# Side-chain substitutions in a minibinder against an Aquabacter host attachment protein

The target surface covered by the binder consists of an exposed β-strand, the proline-rich loop that follows it, and parts of the neighbouring helices and loops. It belongs to a host attachment protein from an unclassified Aquabacter, and the sequence shown may represent a single domain. The binder is an 84-residue miniprotein.

Target sequence: MTKITVPWKGWVFLCDGAKALVLENAGDAAHLDLKTIDVAVQPVPPTRALGTDRPGRVHESAGVSRSAVAETDLHAEAEAEFVKEAVDHLEKAAESHGVKHIVVVAPPRALGIVRDHMGASLKARVQGEVAKDLMNLPVGEIEKHLVA

Starting binder: PSVEEIIRKILKRISAAFGLPKPERIIISVREISPEQRKQLLEALKEAKELAEKYPDDERAIRLKESFSNMVRDILESEEEANQ

Co-folded model of the target and the binder:
Amino acid sequence: MTKITVPWKGWVFLCDGAKALVLENAGDAAHLDLKTIDVAVQPVPPTRALGTDRPGRVHESAGVSRSAVAETDLHAEAEAEFVKEAVDHLEKAAESHGVKHIVVVAPPRALGIVRDHMGASLKARVQGEVAKDLMNLPVGEIEKHLVA
Amino acid sequence: PSVEEIIRKILKRISAAFGLPKPERIIISVREISPEQRKQLLEALKEAKELAEKYPDDERAIRLKESFSNMVRDILESEEEANQ
């Protein structure tokens, strides 16, 4: 396993389909002191119908059975959209704060979305990735997984 | 009012308190939380707990309670650990 370190003022970004955290290390790599900077949540999956401002709806008169498939796709797409928006927020925040060292922590599916969506600026700042679901642990337990 | 209507009211109040564009997505910058915003978070958590207690089999109420509990813990517990 590649050794993961989070230096002083480095960030840890945790993400899944419903929550994201941005933590900053106020300690050093040997004695982590992760402080929550940003929290993002999507507490309940959206129920609002799509097909808003775009003309040319998916449901044309010839098709009748698409609504069940569309609802399943909308739920999965809402989770993927949340992850993408959290990544965009992270990139803007990292640029704004001049952050040069970010470690990404996410379960494998969310990590794949993060990797695929990152712009070049964010990729240059990401120094490590941990494919684990640590989101719901207290911050002190998260620190234990990331200690150098 | 229905569970969904209660949830929507809670989310709209938090969204307004934090100036967020979407009630379905709450984004909070912890270092900028005012005393009033903190009060609104705690009140919303209390409401989410009460809703889940009143409707213990409703998945949306359960998810709202869990989401708000974890969010508030991440914000407040980090400060409490620094003080211990």
């Amino acid at each position: 396993m590649t050794k993961i370190t989070v230096p002083w003022k480095g960030w840890v970004f945790l993400c899944d389909g419903a929550k994201a955290l941005v933590l900053e290390n106020a300690g050093d790599a040997a004695h982590l002191d992760l402080k929550t900077i940003d929290v993002a949540v999507q507490p309940v999956p959206p129920t609002r119908a799509l097909g808003t401002d775009r003309p040319g709806r998916v449901h044309e008169s010839a098709g009748v059975s698409r609504s069940a498939v569309a609802e399943t796709d909308l739920h999965a797409e809402a989770e993927a959209e949340f992850v993408k928006e959290a990544v965009d927020h992270l990139e803007k925040a990292a640029e704004s704060h001049g952050v040069k060292h970010i470690v990404v922590v996410a379960p494998p599916r969310a990590l794949g979305i993060v990797r695929d969506h990152m712009g070049a600026s964010l990729k240059a700042r990401v120094q490590g990735e941990v494919a684990k679901d640590l989101m719901n642990l207290p911050v002190g337990e998260i620190e234990k997984h990331l200690v150098a | 009012p229905s569970v969904e209507e209660i949830i929507r009211k809670i989310l709209k109040r938090i969204s307004a308190a934090f100036g967020l564009p979407k009630p379905e997505r709450i984004i909070i910058s912890v270092r900028e939380i005012s005393p009033e915003q903190r009060k609104q978070l705690l009140e919303a958590l209390k409401e989410a707990k009460e809703l889940a207690e009143k409707y213990p089999d409703d998945e949306r109420a359960i998810r709202l309670k869990e989401s708000f509990s974890n969010m508030v813990r991440d914000i407040l517990e980090s400060e409490e650990e620094a003080n211990q």

All structures and changes in binding described here are computed, and none has been confirmed by measurement.

In the starting model, binder I26, I28 and V30 pair through their backbones with target V41, V39 and I37, while the binder's third helix lies alongside. Every substitution is made in the binder, and each candidate is built from, and compared with, the best design so far.

## 1. I28V

The I28V variant is predicted to lose affinity. Position 28 lies in the binder's strand, and valine keeps the backbone hydrogen bonding that isoleucine makes with target V39. The contacts therefore do not explain the loss, although the smaller side chain may support the strand less well. The starting design is retained.

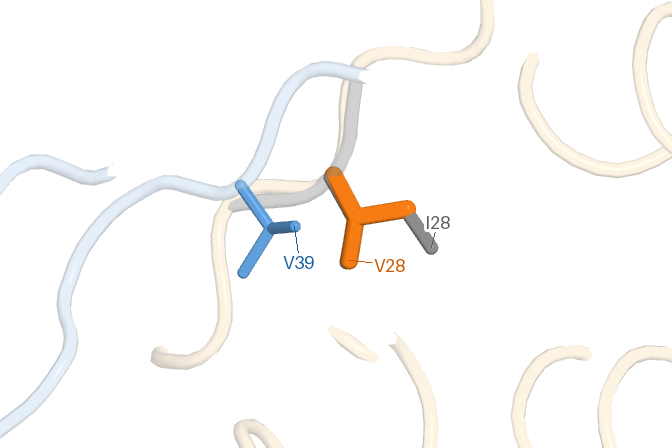
I28V is shown beside target V39, with the old side chain in gray, the new one in orange and target residues in blue. Here and below, any dashes link polar atoms that lie close in one sampled model; the discussion ignores those that don't recur across predictions.

## 2. S78G

It would seem from the prediction that S78G leaves affinity about where it was. The serine, in the third helix, only grazes target K35 and T36, and glycine makes no stable contact, so there appears to be little to lose. The substitution is not kept.

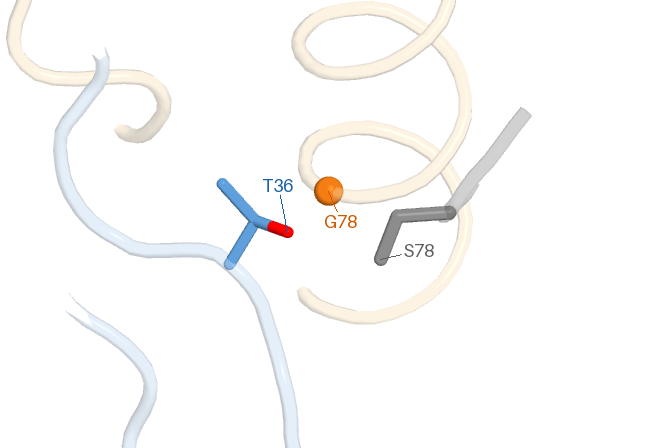
S78G is shown near target T36, with the old binder superimposed on the new pose.

## 3. I28V and L64R

Together, I28V and L64R are expected to weaken binding greatly. Beforehand, I28 pairs with target V39, and L64 in the third helix rests against target P43; afterwards, the binder cannot be placed reliably. Since I28V alone costs less, the additional damage probably comes from putting a charged arginine at a nonpolar contact. Both are discarded.

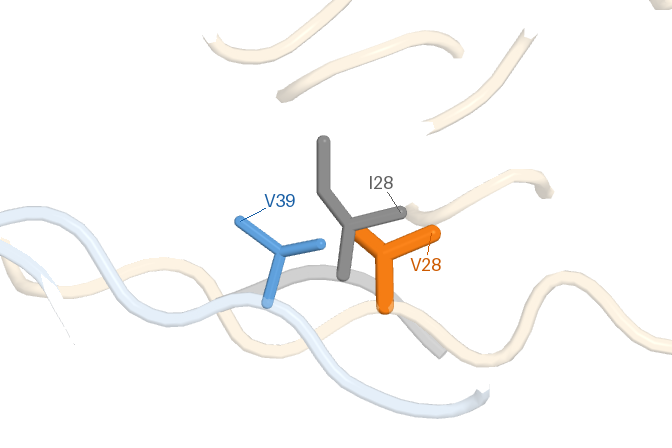
I28V, one of the paired substitutions, is shown with target V39.

## 4. N70S

With N70S included, the binder is predicted to outbind the best design so far. In the third helix, asparagine hydrogen-bonds to target N136, whereas serine bonds to target K19. The short hydroxyl side chain may be well placed to accept a bond from this lysine, which also forms a salt bridge with binder D74. N70S is carried forward.

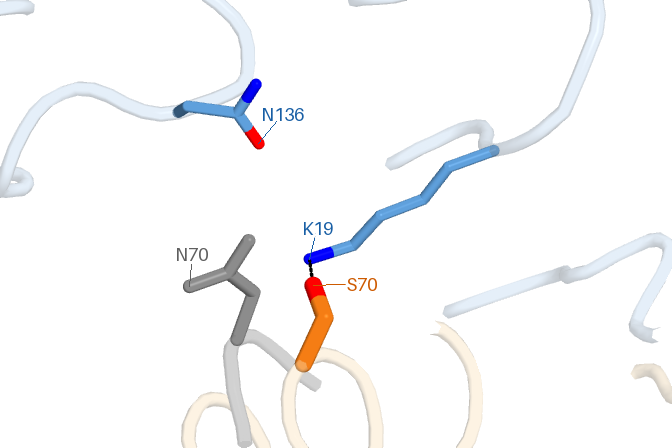
N70S is shown with target K19 and N136.

## 5. L11Y

For L11Y, modelled binding deteriorates. Tyrosine preserves this first-helix position's contact with target P43 and adds a hydrogen bond to the backbone of target V44. Despite some gains elsewhere, binder I7 loses target V44 and binder R25 loses target F82. The larger ring may shift the surrounding packing at a cost that its hydrogen bond does not repay. Leucine stays.

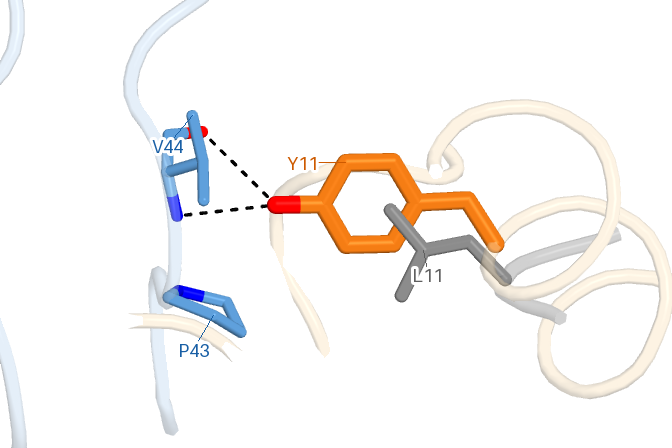
L11Y is shown with target P43 and V44.

## 6. I27R and E81R

The candidate carrying I27R and E81R has higher predicted affinity than the best design so far. In the strand, R27 keeps the isoleucine's contacts with target A40 and H89, and adds a salt bridge to target D38 and a hydrogen bond to H89. Binder S29 meanwhile gives up its bond to target D38.

Near the end of the third helix, binder E81 forms a salt bridge with target K35. Its replacement, R81, bridges to target D33 and E143, hydrogen-bonds to the backbone of target L34 and lies against target V139, while its backbone bonds to target K35 despite the nearby like charge. Binder E77 also engages target V139. Both arginines reach acidic groups, which plausibly explains the gain, but their contributions cannot be separated. Both are carried forward.

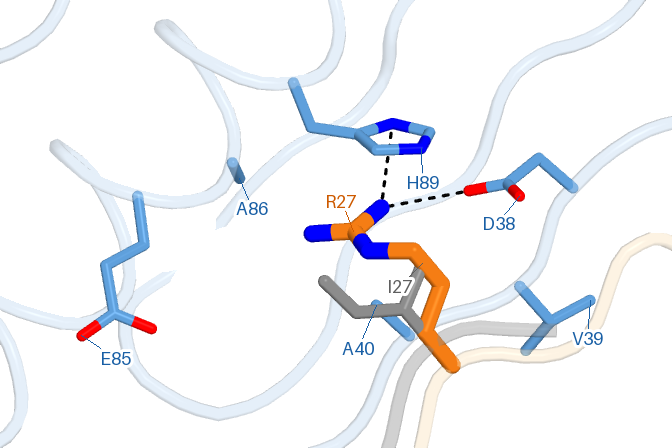
I27R is shown among target D38, V39, A40, E85, A86 and H89.

## 7. E4R and R81N

The variant with E4R and R81N suffers a large loss of predicted affinity. E4, in the first helix, only brushes target T47, and arginine finds no lasting partner there. N81 retains none of the arginine's interactions, including the bridges to target D33 and E143. Binder I7, L11 and R60 also lose contacts with target P43 or V44. A short, neutral side chain at 81 is a likely cause, although E4R may contribute. Neither is kept.

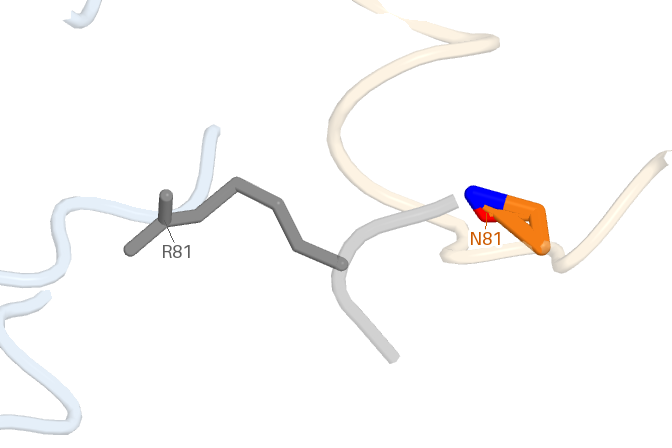
R81N is shown with the old binder superimposed on the new pose and no target residue close enough to be drawn.

## 8. R25K and D74E

The calculation suggests that R25K with D74E leaves affinity lower. In the loop before the binder's strand, lysine keeps the arginine's salt bridge to target E85 and contact with target F82, but loses target Q42. In the third helix, E74 preserves the bridge to target K19 and the contact with target L21, and also reaches target V39. Binder I7, R60 and L64, however, all withdraw from target V44. Conserving charge apparently does not conserve the fit, though neither substitution can be singled out. Both are dropped.

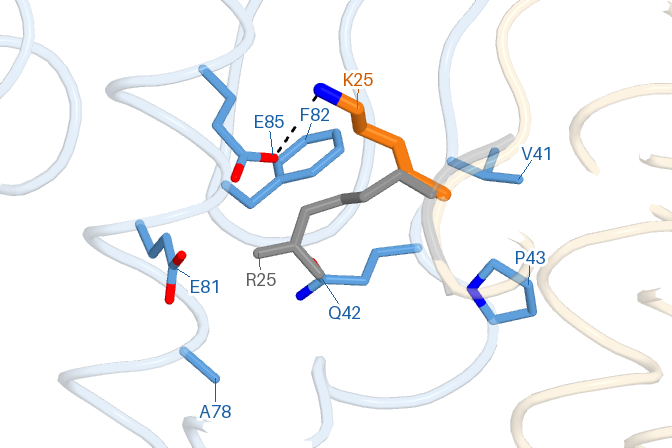
R25K is shown among target V41, Q42, P43, A78, E81, F82 and E85.

## 9. R25P and L64A

R25P combined with L64A is expected to weaken binding. Proline still touches target F82, but cannot reproduce the arginine's bonds to target Q42 and E85. At 64, leucine now rests against target V44, whereas alanine only skims target P43. New contacts, including a hydrogen bond from binder E24 to target Q42, seem insufficient to offset the combined loss of charge and nonpolar bulk. Neither substitution is retained.

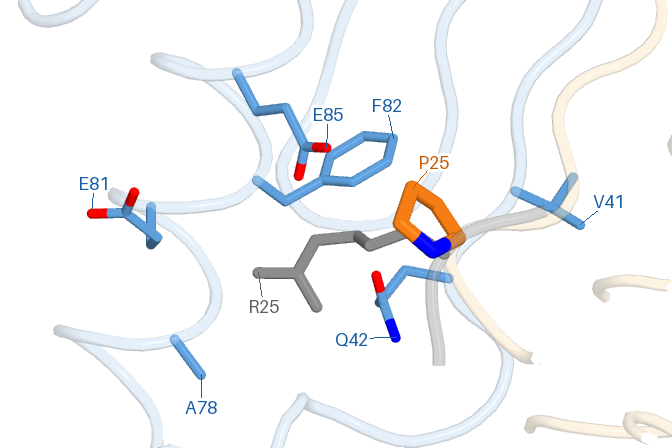
R25P is shown among target V41, Q42, A78, E81, F82 and E85.

## 10. M71L

With M71L, the binder is predicted to track the best design so far closely. Methionine in the third helix covers target V39 and V41, while leucine reaches only V39. Binder S67 gains a hydrogen bond to the backbone of target P43, as binder F68, D74 and S78 each shed a contact. These changes may roughly balance, and either nonpolar residue seems acceptable. The best design is unchanged.

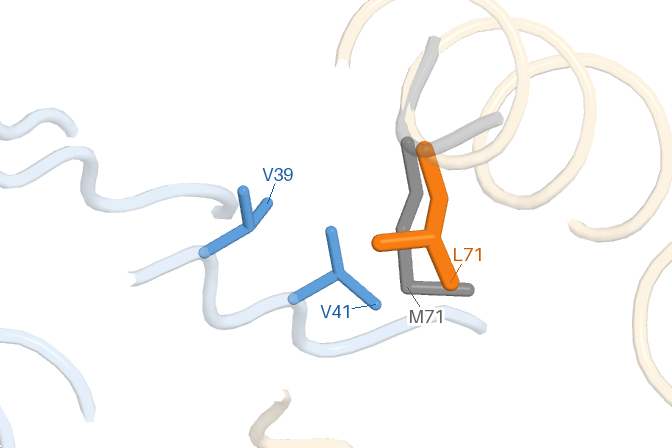
M71L is shown against target V39 and V41.

## 11. R25Q and I28V

For R25Q with I28V, modelled binding holds steady. Glutamine keeps target F82, exchanges the salt bridge to target E85 for a hydrogen bond, and loses target Q42. V28 preserves the pairing with target V39. Binder R63 gains bonds to the backbone of target Q42 and P43, perhaps compensating for contacts lost by binder R60, L64 and F68. Arginine at 25 thus appears replaceable, and the cost of I28V may depend on context. Neither is adopted.

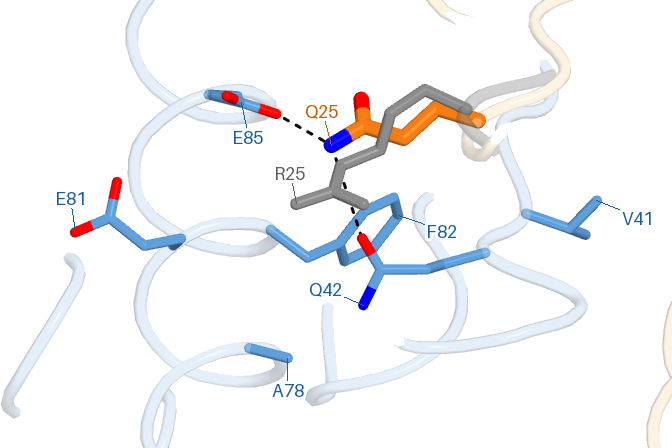
R25Q is shown among target V41, Q42, A78, E81, F82 and E85.

## 12. S67E

The S67E candidate has far lower predicted affinity. Both residues at this third-helix position touch target P43, and the only contact lost is between binder I7 and target V44, which hardly explains so large an effect. One possibility is that a longer, charged side chain is costly to bury against the proline. Serine stays.

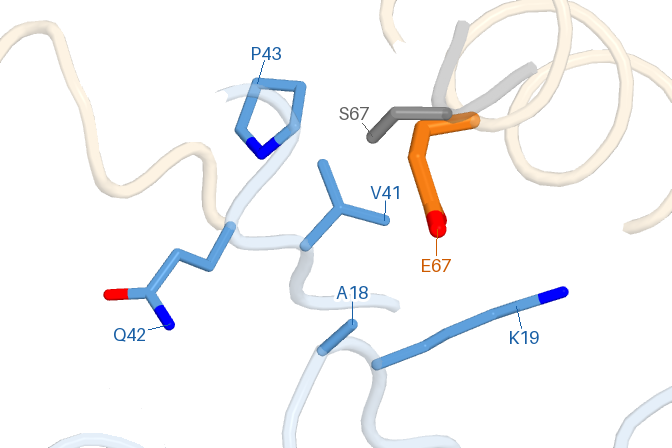
S67E is shown among target A18, K19, V41, Q42 and P43.

## 13. I26V

The I26V variant keeps roughly the same computed affinity. Valine preserves the backbone pairing and side-chain contact with target V41, but no longer reaches target P43. Both β-branched residues suit a strand, and the extra reach seems to matter little. Isoleucine is retained.

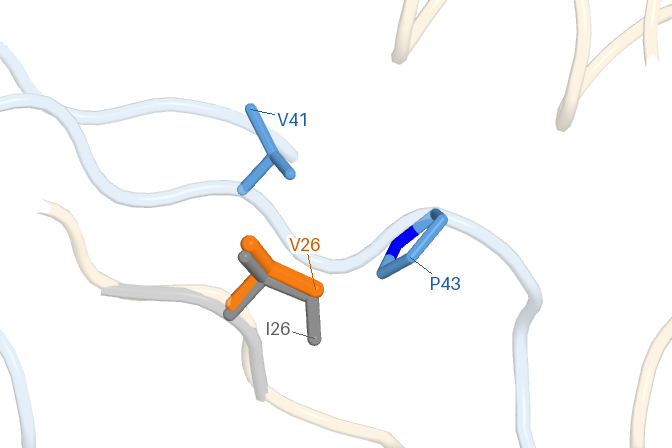
I26V is shown with target V41 and P43.

## 14. R63P

R63P appears in the model to leave affinity essentially unchanged. Proline, like arginine, lies against target P45, although binder I7 loses target V44. The charge seems dispensable, and proline may be tolerated because it falls early in the third helix. It is not carried forward.

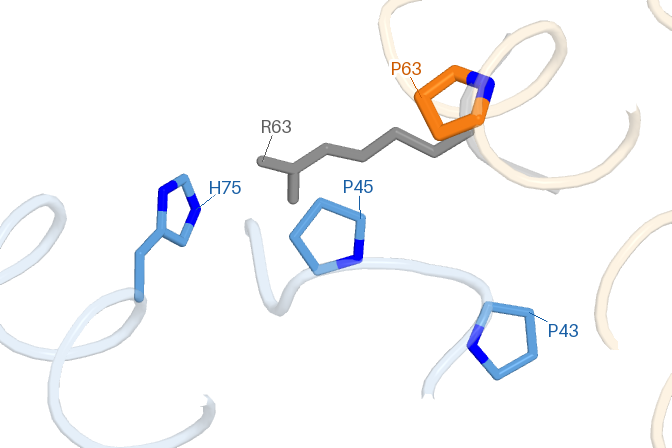
R63P is shown with target P43, P45 and H75.

## 15. I28W and E77F

I28W and E77F together are expected to weaken binding severely. I28 pairs with target V39, while E77 in the third helix lies against target P138 and V139 and hydrogen-bonds to the V139 backbone. With both replaced, no dependable binding arrangement emerges. Tryptophan may crowd the strand, and phenylalanine cannot form the glutamate's side-chain bond, so either could be responsible. Both are discarded.

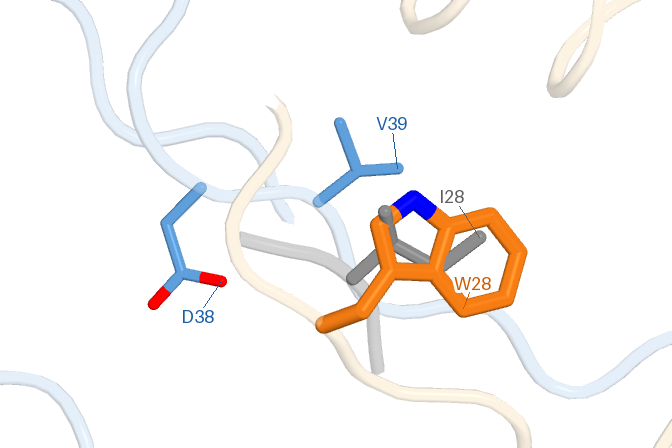
I28W is shown with target D38 and V39.

## 16. D58H and M71L

With D58H and M71L included, the binder is predicted to outbind the best design so far. Neither residue at loop position 58 makes a stable target contact, and L71 again keeps target V39 while giving up V41. Binder R60 newly rests against target P45 and bonds to its backbone, and binder S67 bonds to the backbone of target P43; binder I7, F68 and S78 lose contacts.

Because M71L alone is neutral, the gain points to D58H, at least alongside leucine. Removing a negative charge may act indirectly, perhaps by freeing nearby R60. Both are carried forward.

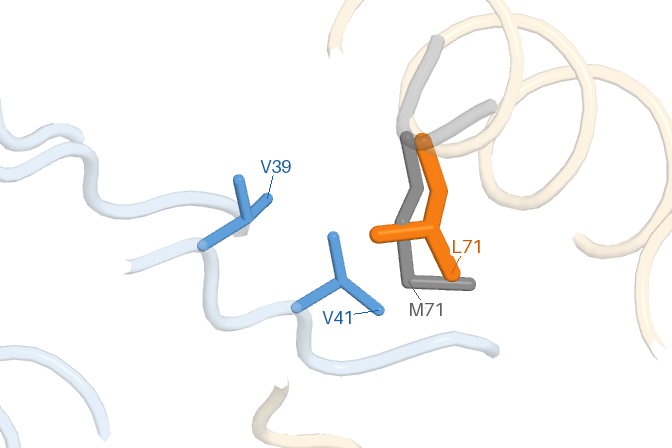
M71L, here accompanying D58H, is shown with target V39 and V41.

## 17. R31E and S70N

For R31E with S70N, modelled binding deteriorates. In the loop after the binder's strand, glutamate forfeits the arginine's salt bridge to target E24 and scarcely reaches target I37. N70 loses the serine's bond to target K19 and only grazes K19 and N136. This agrees with the earlier preference for serine, though the charge reversal may also contribute. Neither is kept.

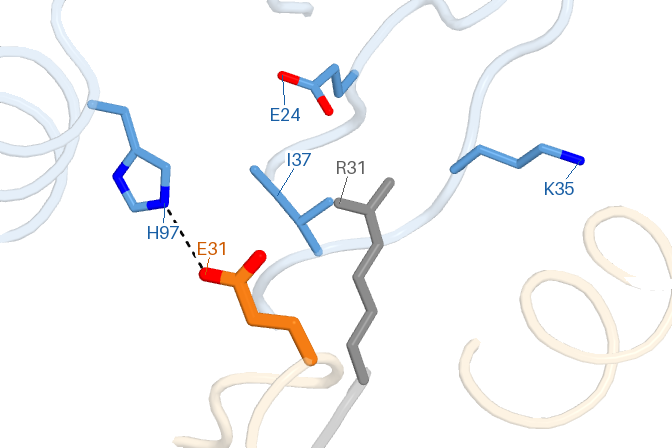
R31E is shown with target E24, K35, I37 and H97.

## What the predictions favor

The best design overall is candidate 16, which carries I27R, D58H, N70S, M71L and E81R. It is predicted to bind far better than the starting design, with a confidently modelled interface.

Final binder: PSVEEIIRKILKRISAAFGLPKPERIRISVREISPEQRKQLLEALKEAKELAEKYPDHERAIRLKESFSSLVRDILESEERANQ

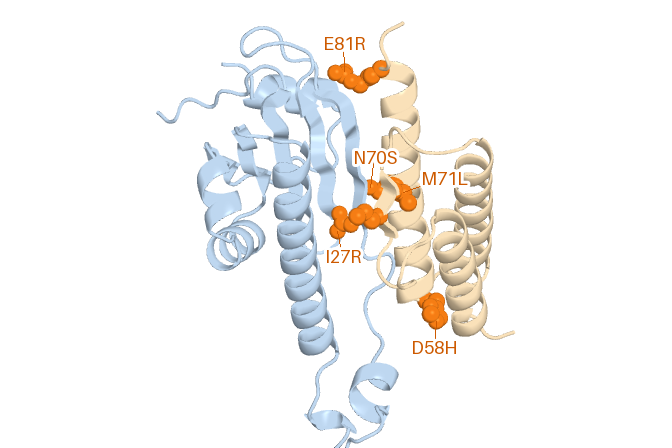
The final complex is shown with the target in pale blue, the binder in pale orange and the side chains that differ from the start as orange spheres.

The predictions favor a binder strand whose positions 26, 28 and 30 pair with target V41, V39 and I37. Isoleucine or valine serves at 26, while isoleucine is the safer choice at 28. Nonpolar side chains cover the adjoining surface: leucine at binder 11 and 64 against target P43 and V44, and leucine or methionine at 71 against target V39.

Around this core, the favored design places binder R27 at target D38, R31 at target E24, and R81 at target D33 and E143, although each is tested only alongside another substitution. Target E85 is met by arginine or glutamine at binder 25, target K19 by binder S70 and D74, and the target V139 backbone by binder E77. Binder R60 and a small serine at 67 bond to the backbone of the proline-rich loop, with histitine at 58 possibly helping indirectly.

The predictions argue most directly against glutamate at binder 67, tyrosine at 11 and arginine at 64. Paired substitutions also caution against aromatic residues at 28 and 77, and against removing the positive charge at 31 or 81.